# Reading a minibinder interface on a VapC toxin

The target was a type II toxin-antitoxin system VapC family toxin from Glycomyces: MFLVDVNILVYAVNADHERHKATLDWLDGQLNGRGKTVGLPWENLVGFMRIMTNPRIFRRPLTSEKAWDQVDRWLDSSGAWVPTPGPGHRNVLERIMRTERPTVKLVPDAHLVALAIEHGLTIASADTGFAGFSEVRWIDPTRTDP

The starting design was a 74-residue minibinder: NPYGVDLRDPAAALAYRERLAANAARVAKGLDDEEVDQILGFAAERVEEDLAGLDPLEIDLIMSRIRRYVEENQ

Computed backbone of the complex, before any changes:
């Protein structure tokens, strides 16, 4: 079971990117697989919409309506669900901040790590910074390593 | 800002990126893959410095387009 980071969602949609094919194949395989294996937190869905609608990045960015349509399709997939912080989230996050001591660049990732630990999820991300968190499993599905 | 324009404006940012891509393609002409990669590395540093406020994912998306343009104009 996976927590899917923003970069995976962006690469799965952006057909011009070299990481697109591997990422799309992986994500589709998870979304169409057995059980609810794809955790899509609202923070990452909003991050996806922010990036894909940004005219400083794309000559033809998605409209807000089309960005939402993509999120809606993912959430309608049989394998998708929305993990949210439960009552234990504060305690898990406190432990991570005190014991893993993330660097300033990794502090934004700590809450995703806490969410993944709370729900027993593996983080799927192209961000190698997740290797610095010992309590969570991380994979990079954007590469075609044998 | 080396070009004296407000790069927060989307049209200016795109024009900047297109100019950077054209310059990179011109410098990269006839060079080998390692030299082209170096040129694209310098371009990525320029993007990060000149288009402030972009995170690494956003920079990667811009550089993917620039790399494609350079390869198409070899």
């Amino acid at each position: 079971m996976f927590l899917v980071d923003v970069n995976i969602l962006v690469y799965a949609v952006n057909a011009d990117h070299e990481r697109h094919k591997a990422t799309l194949d992986w994500l589709d395989g998870q979304l169409n697989g057995r059980g609810k294996t794809v955790g899509l937190p609202w923070e990452n869905l909003v991050g996806f919409m922010r990036i894909m609608t940004n005219p400083r990045i794309f000559r033809r960015p998605l409209t807000s309506e089309k960005a939402w349509d993509q999120v809606d399709r993912w959430l309608d997939s049989s394998g998708a669900w929305v993990p949210t912080p439960g009552p234990g989230h504060r305690n898990v996050l406190e432990r991570i901040m005190r014991t893993e001591r993330p660097t300033v660049k990794l502090v934004p990732d700590a809450h995703l790590v806490a969410l993944a630990i709370e729900h027993g999820l593996t983080i799927a991300s192209a961000d190698t910074g997740f290797a610095g968190f010992s309590e969570v499993r991380w994979i990079d599905p954007t590469r075609t390593d044998p | 800002n080396p070009y004296g324009v407000d790069l927060r404006d989307p049209a200016a940012a795109l024009a900047y990126r297109e100019r950077l891509a054209a310059n990179a393609a011109r410098v990269a002409k006839g060079l080998d893959d390692e030299e082209v990669d170096q040129i694209l590395g310098f371009a990525a540093e320029r993007v990060e410095e000149d288009l402030a406020g972009l995170d690494p994912l956003e920079i990667d998306l811009i550089m993917s387009r620039i790399r494609r343009y350079v390869e198409e104009n070899q």

The site combined the target's helical residues Val6, Asn7, Val10, Tyr11, Arg50 and Ile51 with two loop stretches. One held Asn14, Asp16, His17 and Glu18, and the other ran from Asn54 to Arg59. The binder met this surface mainly with its first and third helices.

Every structure and binding outcome here came from computation, not experiment. Each candidate carried several changes to the binder and was compared with the baseline, the best design up to that point.

## 1. Positions 14, 55 and 65

Changing leucine 14 to isoleucine, aspartate 55 to glutamate and arginine 65 to isoleucine greatly improved predicted binding. In the first helix, Ile14 kept its predecessor's contact with target Arg59 and added Phe58. In the third, Ile65 gave up a salt bridge to target Asp16 but removed a positive charge near Arg59, possibly easing repulsion. Loop residue 55 lost its bridge to target Arg50. No change could be credited alone, and all three entered the baseline.

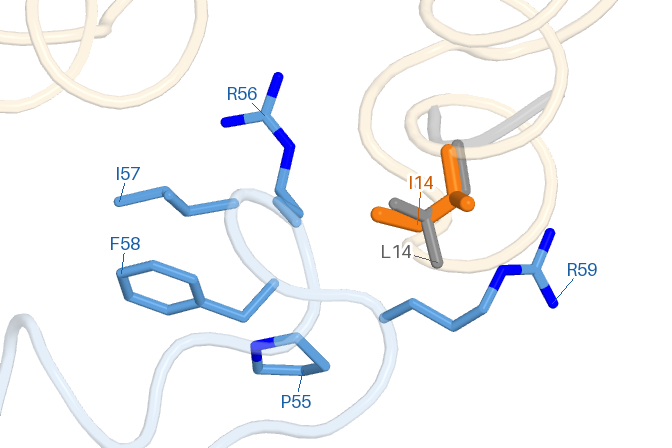
Leucine 14 to isoleucine beside target Phe58 and Arg59, with the old side chain gray, the new one orange and target residues blue. In every panel, a dashed line is a polar contact in that particular model; only those that persist from model to model count as bonds in the text.

## 2. Positions 14, 57 and 58

With isoleucine 14 to valine, leucine 57 to phenylalanine and glutamate 58 to lysine, the candidate came out far behind in the prediction. It could not be placed reliably on the target. In the baseline's third helix, Leu57 nestled among target Val6, Asn7, Val10, Tyr11 and Ile51, while Glu58 hydrogen-bonded to target Asn54. Lysine may have been unwelcome near the target's arginines.

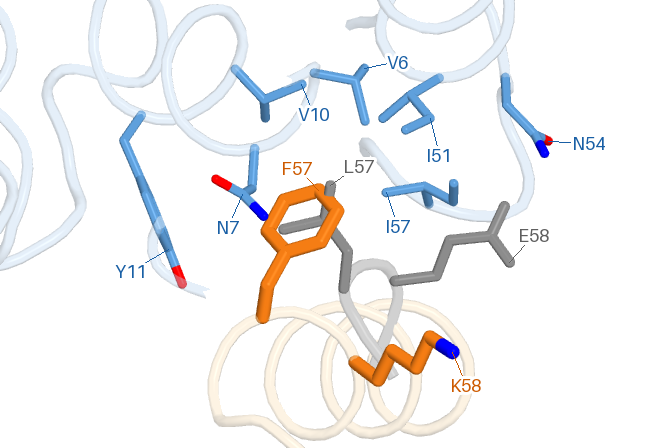
Leucine 57 to phenylalanine and glutamate 58 to lysine, with target Val10, Tyr11 and Asn54.

## 3. Positions 13, 31, 34 and 68

Alanine 13 to valine, leucine 31 to lysine, glutamate 34 to alanine and arginine 68 to lysine were together predicted to boost binding. Val13 still touched target Arg56, Lys68 preserved the salt bridge to target Asp16, and positions 31 and 34 made no lasting contact. Target Arg56 gained packing from binder Ile14 and Leu54 and a bridge from Glu58, perhaps outweighing Ile14's lost contact with target Phe58. This candidate became the baseline, in which binder Glu55 also paired with target Arg50.

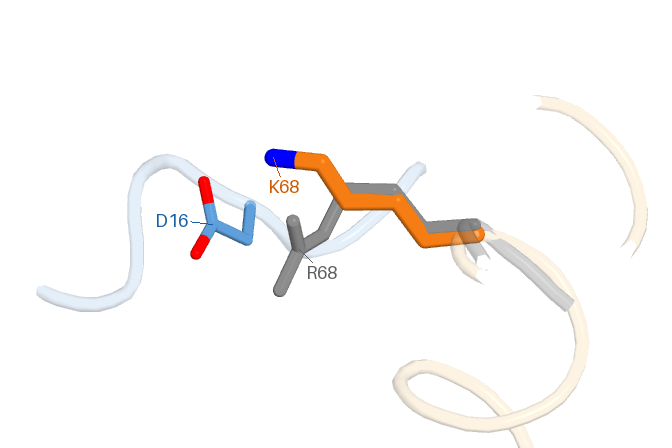
Arginine 68 to lysine beside target Asp16.

## 4. Positions 55, 67 and 68

Predicted binding was sharply reduced by glutamate 55 to arginine, arginine 67 to lysine and lysine 68 to glutamate. Lys67 maintained the salt bridge to target Glu18. The charge reversals, however, put Arg55 beside target Arg50 and Glu68 beside target Asp16. Turning attraction into repulsion probably explained the loss, and the baseline stood.

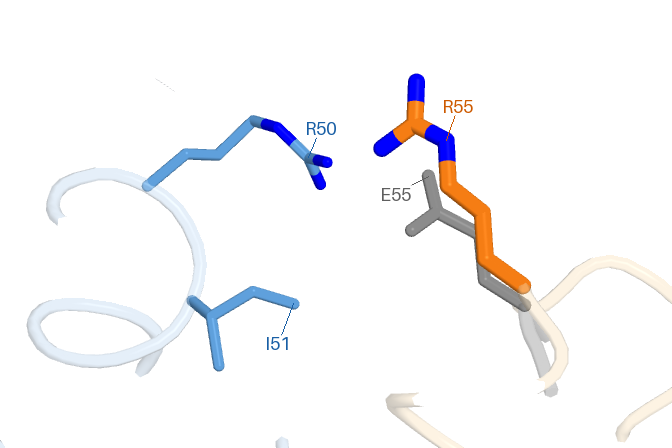
Glutamate 55 to arginine near target Arg50 and Ile51.

## 5. Positions 7, 17 and 68

The candidate carrying leucine 7 to phenylalanine, arginine 17 to histidine and lysine 68 to alanine came out behind in the prediction. Binder His17 retained a hydrogen bond to the backbone of target Ile57 and shed the charge near Arg59. But Phe7 lost its backbone hydrogen bond to target Arg56, and Ala68 could not pair with target Asp16. Either loss may have mattered.

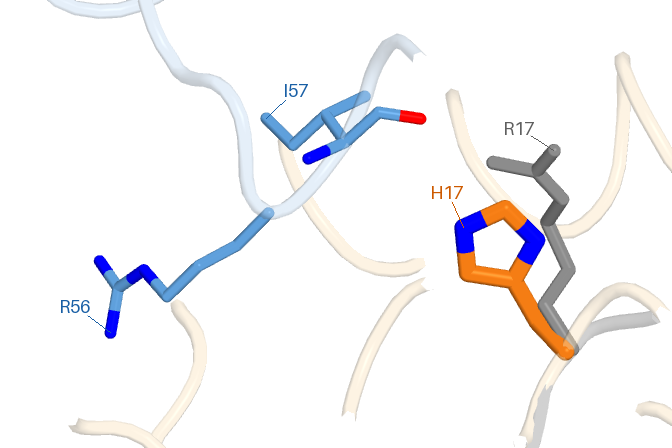
Arginine 17 to histidine beside target Arg56 and Ile57.

## 6. Positions 10, 55, 58 and 60

Proline 10 to arginine, glutamate 55 to alanine, glutamate 58 to aspartate and aspartate 60 to phenylalanine were predicted to diminish binding greatly. No dependable complex emerged. Alanine could not replace the salt bridge to target Arg50, nor could phenylalanine replace Asp60's hydrogen bonds to target Tyr11 and His17, making lost polar pairing a plausible cause.

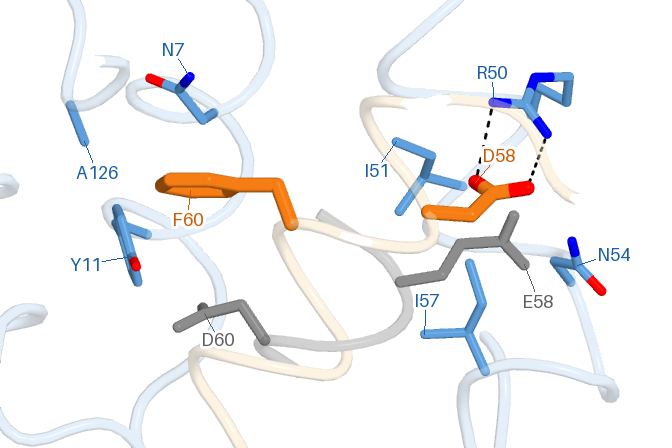
Glutamate 58 to aspartate and aspartate 60 to phenylalanine, with target Tyr11, Arg50 and Asn54.

## 7. Positions 10, 57 and 60

After proline 10 to methionine, leucine 57 to phenylalanine and aspartate 60 to methionine, predicted binding was much reduced. Met10 kept target Pro55 but lost Arg56, and Phe57 no longer reached target Val6. Met60 only grazed target Tyr11, with the aspartate's hydrogen bonds gone. Extra hydrophobic bulk seemed a poor substitute for those directional interactions.

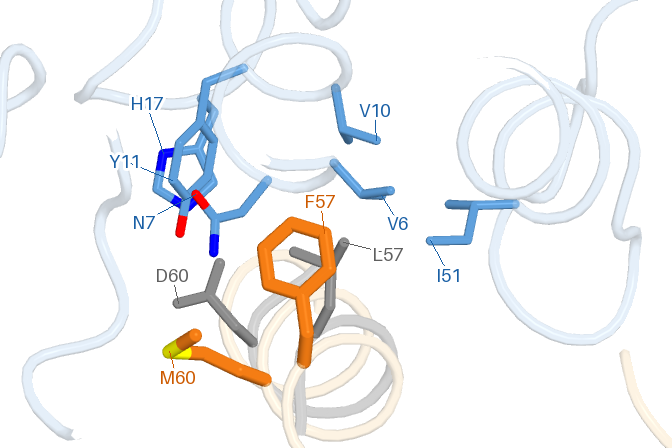
Leucine 57 to phenylalanine and aspartate 60 to methionine, with target Val6, Tyr11 and His17.

## 8. Positions 7, 13, 58 and 61

Leucine 7 to asparagine, valine 13 to leucine, glutamate 58 to leucine and leucine 61 to alanine left the candidate far behind in the prediction. Its placement was uncertain. Leu58 lacked the carboxylate that had engaged target Asn54 and Arg56, and Ala61 was probably too small to cover target Val10 and Ile57 as leucine had.

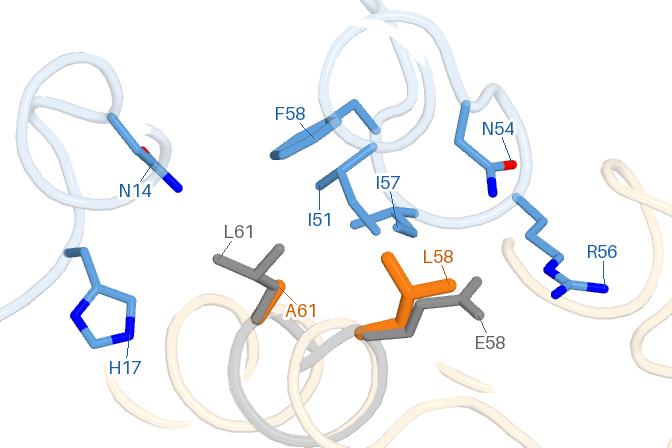
Leucine 61 to alanine and glutamate 58 to leucine, laid onto the baseline's pose near target Asn54, Arg56 and Ile57.

## 9. Positions 55, 57 and 61

Combining glutamate 55 to isoleucine, leucine 57 to lysine and leucine 61 to phenylalanine reduced predicted binding substantially. The binder shifted. Lys57 paired with target Asp5 and kept only Val6 of its former neighbors, while Phe61 spread over target Val10, Tyr11, Ile51, Ile57 and Phe58. Salt bridges to target Arg50 and Arg56 disappeared, as did Asp60's hydrogen bond to target Tyr11. The new contacts apparently did not compensate.

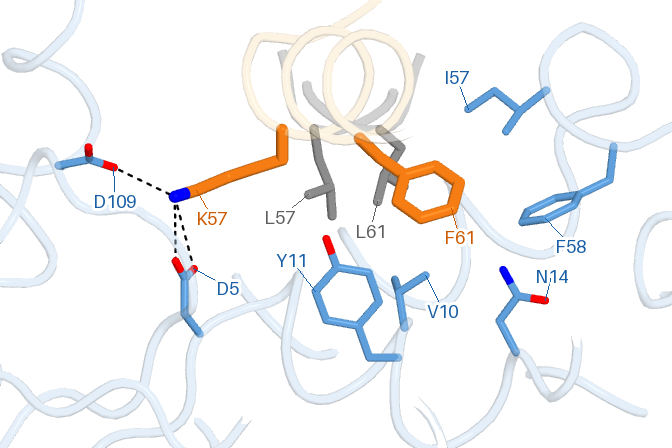
Leucine 61 to phenylalanine and leucine 57 to lysine near target Asp5, Val10 and Tyr11, with the old binder laid onto the new pose.

## 10. Positions 7, 57 and 68

Leucine 7 to phenylalanine, leucine 57 to valine and lysine 68 to glutamine were predicted to diminish binding markedly. This time Phe7 kept its backbone bond to target Arg56. The shorter Val57 lost target Val6 and Ile51, suggesting an underfilled patch. Neutral Gln68 exchanged the salt bridge for a hydrogen bond to the backbone of target Asp16.

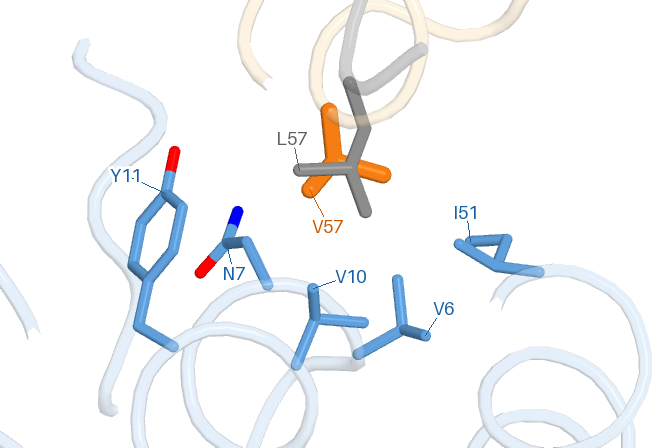
Leucine 57 to valine among target Val6, Asn7, Val10, Tyr11 and Ile51.

## 11. Positions 17, 54, 58 and 61

The prediction put arginine 17 to glutamine, leucine 54 to lysine, glutamate 58 to aspartate and leucine 61 to phenylalanine far behind the baseline. The binding arrangement was unresolved. Lys54 introduced a positive charge where leucine had rested against target Arg56, and Asp58 shortened the acid that had bridged to that arginine. Both could have disturbed the grip on this loop.

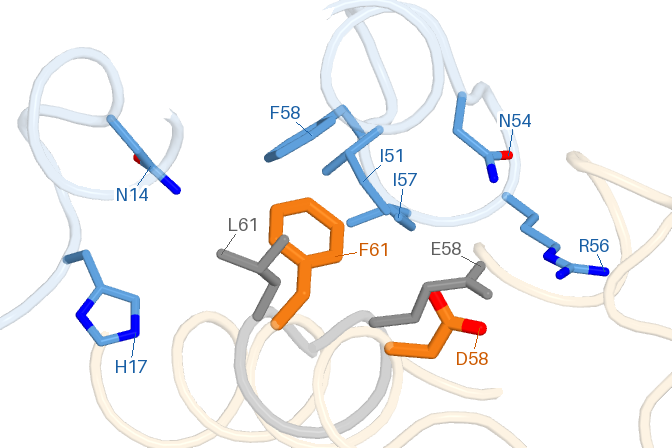
Leucine 61 to phenylalanine and glutamate 58 to aspartate, laid onto the baseline's pose near target Asn54, Arg56 and Ile57.

## 12. Positions 14, 57 and 60

Isoleucine 14 to leucine, leucine 57 to valine and aspartate 60 to glutamate brought a large reduction in predicted binding. Leu14 merely brushed the target loop, and Val57 again missed target Val6 and Ile51. Glu60 lost the hydrogen bonds to target Tyr11 and His17 and sat near the like-charged target Glu18. Even conservative changes seemed able to spoil the fit by altering reach.

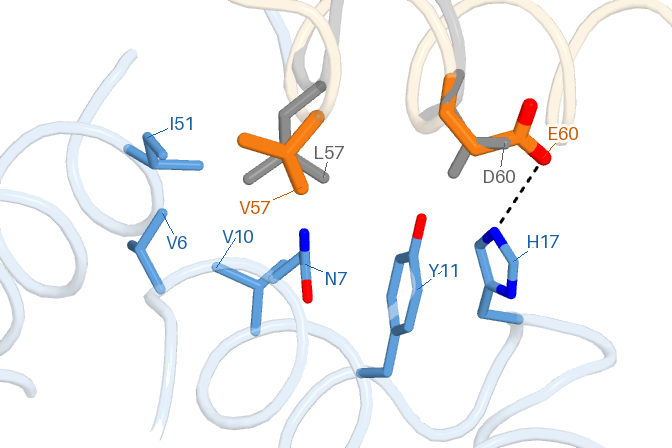
Leucine 57 to valine and aspartate 60 to glutamate, with target Tyr11, His17 and Ile51.

## 13. Positions 10, 58, 64 and 65

Predicted binding was greatly reduced with proline 10 to methionine, glutamate 58 to glutamine, serine 64 to histidine and isoleucine 65 to tryptophan. No trustworthy placement was found. Glutamine lacked the charge to form a salt bridge with target Arg56. Larger rings may also have caused crowding where Ser64 had met target His17 and Ile65 had skimmed target Ile57 and Phe58.

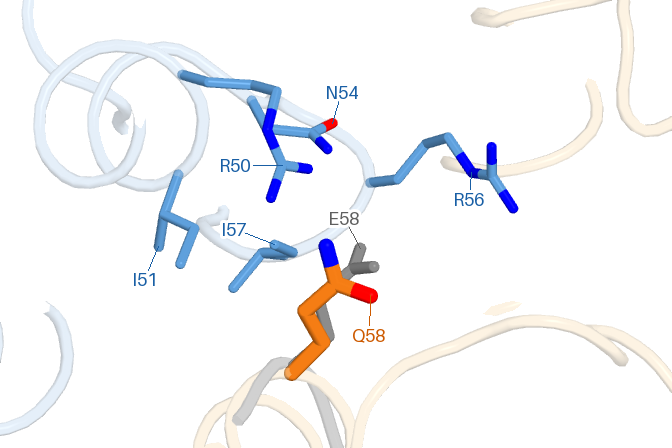
Glutamate 58 to glutamine near target Arg50, Asn54 and Arg56.

## 14. Positions 7, 67 and 68

A candidate with leucine 7 to histidine, arginine 67 to phenylalanine and lysine 68 to phenylalanine came out far behind in the prediction. Its contacts could not be established. The phenylalanines removed the positive partners of target Glu18 and Asp16, probably leaving that acidic loop poorly matched.

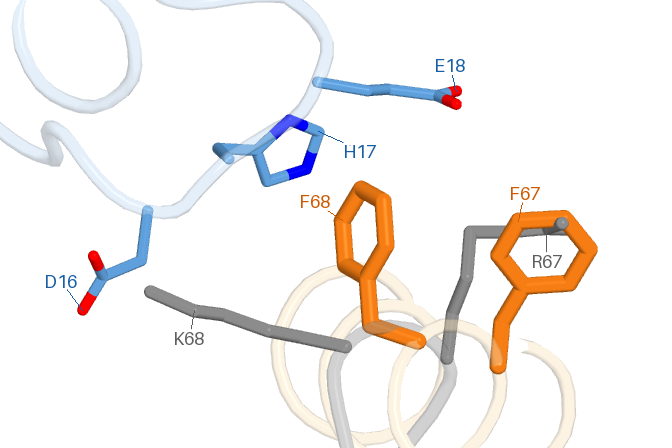
Lysine 68 and arginine 67 to phenylalanine, beside target Asp16, His17 and Glu18.

## 15. Positions 18, 54 and 58

Glutamate 18 to glutamine, leucine 54 to phenylalanine and glutamate 58 to aspartate were predicted to diminish binding considerably. Gln18 lost the salt bridge to target Arg59, while Phe54 still lay against target Arg56. Asp58 paired with target Arg50 in place of Asn54 and Arg56, suggesting that side-chain length helped determine which partners the acid reached.

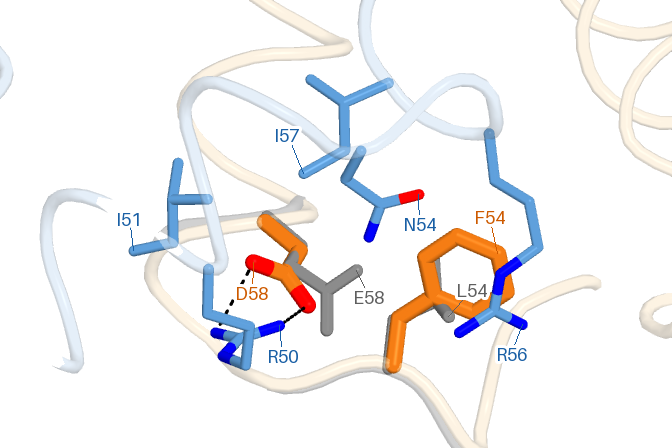
Glutamate 58 to aspartate and leucine 54 to phenylalanine, with target Arg50, Asn54 and Arg56.

## 16. Positions 54, 67 and 68

With leucine 54 to alanine, arginine 67 to isoleucine and lysine 68 to leucine, predicted binding was heavily reduced. The modelled complex was unreliable. Ala54 offered less surface to target Arg56, and the aliphatic replacements at 67 and 68, like the earlier aromatic ones, had no charge to offer target Glu18 and Asp16.

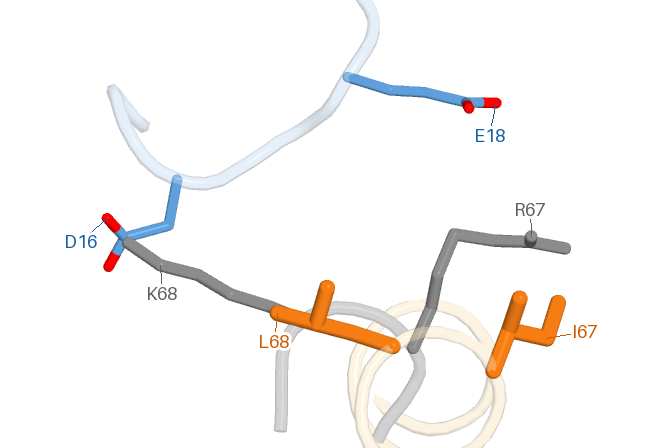
Lysine 68 to leucine and arginine 67 to isoleucine, beside target Asp16 and Glu18.

## 17. Positions 14, 18, 55 and 57

Isoleucine 14 to methionine, glutamate 18 to aspartate, glutamate 55 to methionine and leucine 57 to glutamate came out far behind in the prediction. Asp18 preserved the bridge to target Arg59, but Met14 left target Arg56 for Ile57 and Phe58. Met55 touched target Arg50 without pairing charges. Glu57 lost target Val10 and Tyr11 and approached target Asp5, a likely source of repulsion.

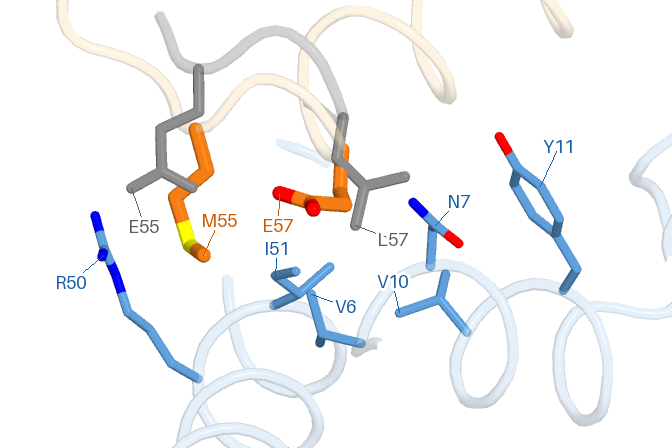
Leucine 57 to glutamate and glutamate 55 to methionine, with target Val10, Tyr11 and Arg50.

## 18. Positions 18, 54 and 61

Glutamate 18 to tryptophan, leucine 54 to tyrosine and leucine 61 to tyrosine were predicted to diminish binding severely. The binder's position remained in doubt. Tryptophan removed the acid facing target Arg59, and the tyrosines may have been too bulky where leucines had met target Arg56, Val10 and Ile57.

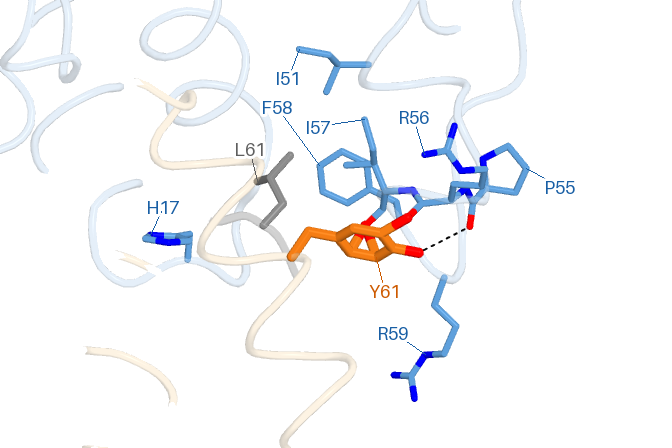
Leucine 61 to tyrosine near target Ile51, Ile57 and Phe58.

## The resulting design

Candidate 3 was the best overall, with a confidently modelled interface and predicted binding far above the start. It carried Val13, Ile14, Lys31, Ala34, Glu55, Ile65 and Lys68.

Its sequence was: NPYGVDLRDPAAVIAYRERLAANAARVAKGKDDAEVDQILGFAAERVEEDLAGLEPLEIDLIMSIIRKYVEENQ

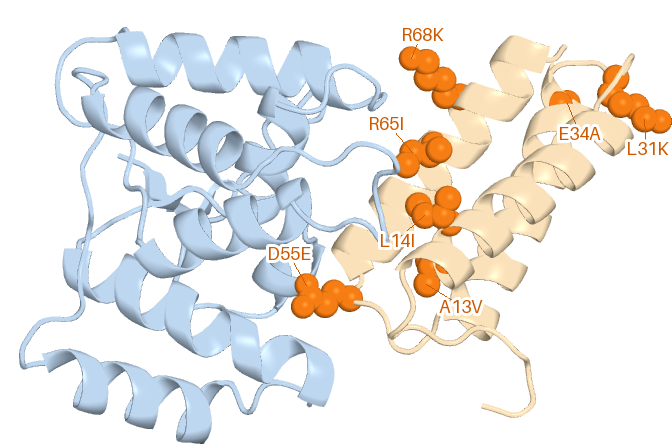
The final complex, with the target pale blue, the binder pale orange and side chains that differ from the start as orange spheres.

## What this target wants from a binder

Because changes always came in groups, preferences at single positions remained inferences. The predictions favored leucine at binder positions 57 and 61, covering the largely hydrophobic surface around target Val10, Tyr11, Ile51 and Ile57. They also favored compact nonpolar residues, binder Pro10, Val13, Ile14 and Leu54, against target Arg56.

Around this packing, they favored matched charges. Binder Glu18, Glu55 and Glu58 paired with target Arg59, Arg50 and Arg56, respectively, while binder Arg67 and Lys68 paired with target Glu18 and Asp16. Position 60 suited a short acid, aspartate, that could hydrogen-bond to target Tyr11 and His17.

The predictions disfavored reversing or removing those charges, altering side-chain length at binder positions 58 and 60, and putting smaller, aromatic or charged residues at 57. Alanine and aromatic rings at 61 also appeared only in candidates that fell far behind.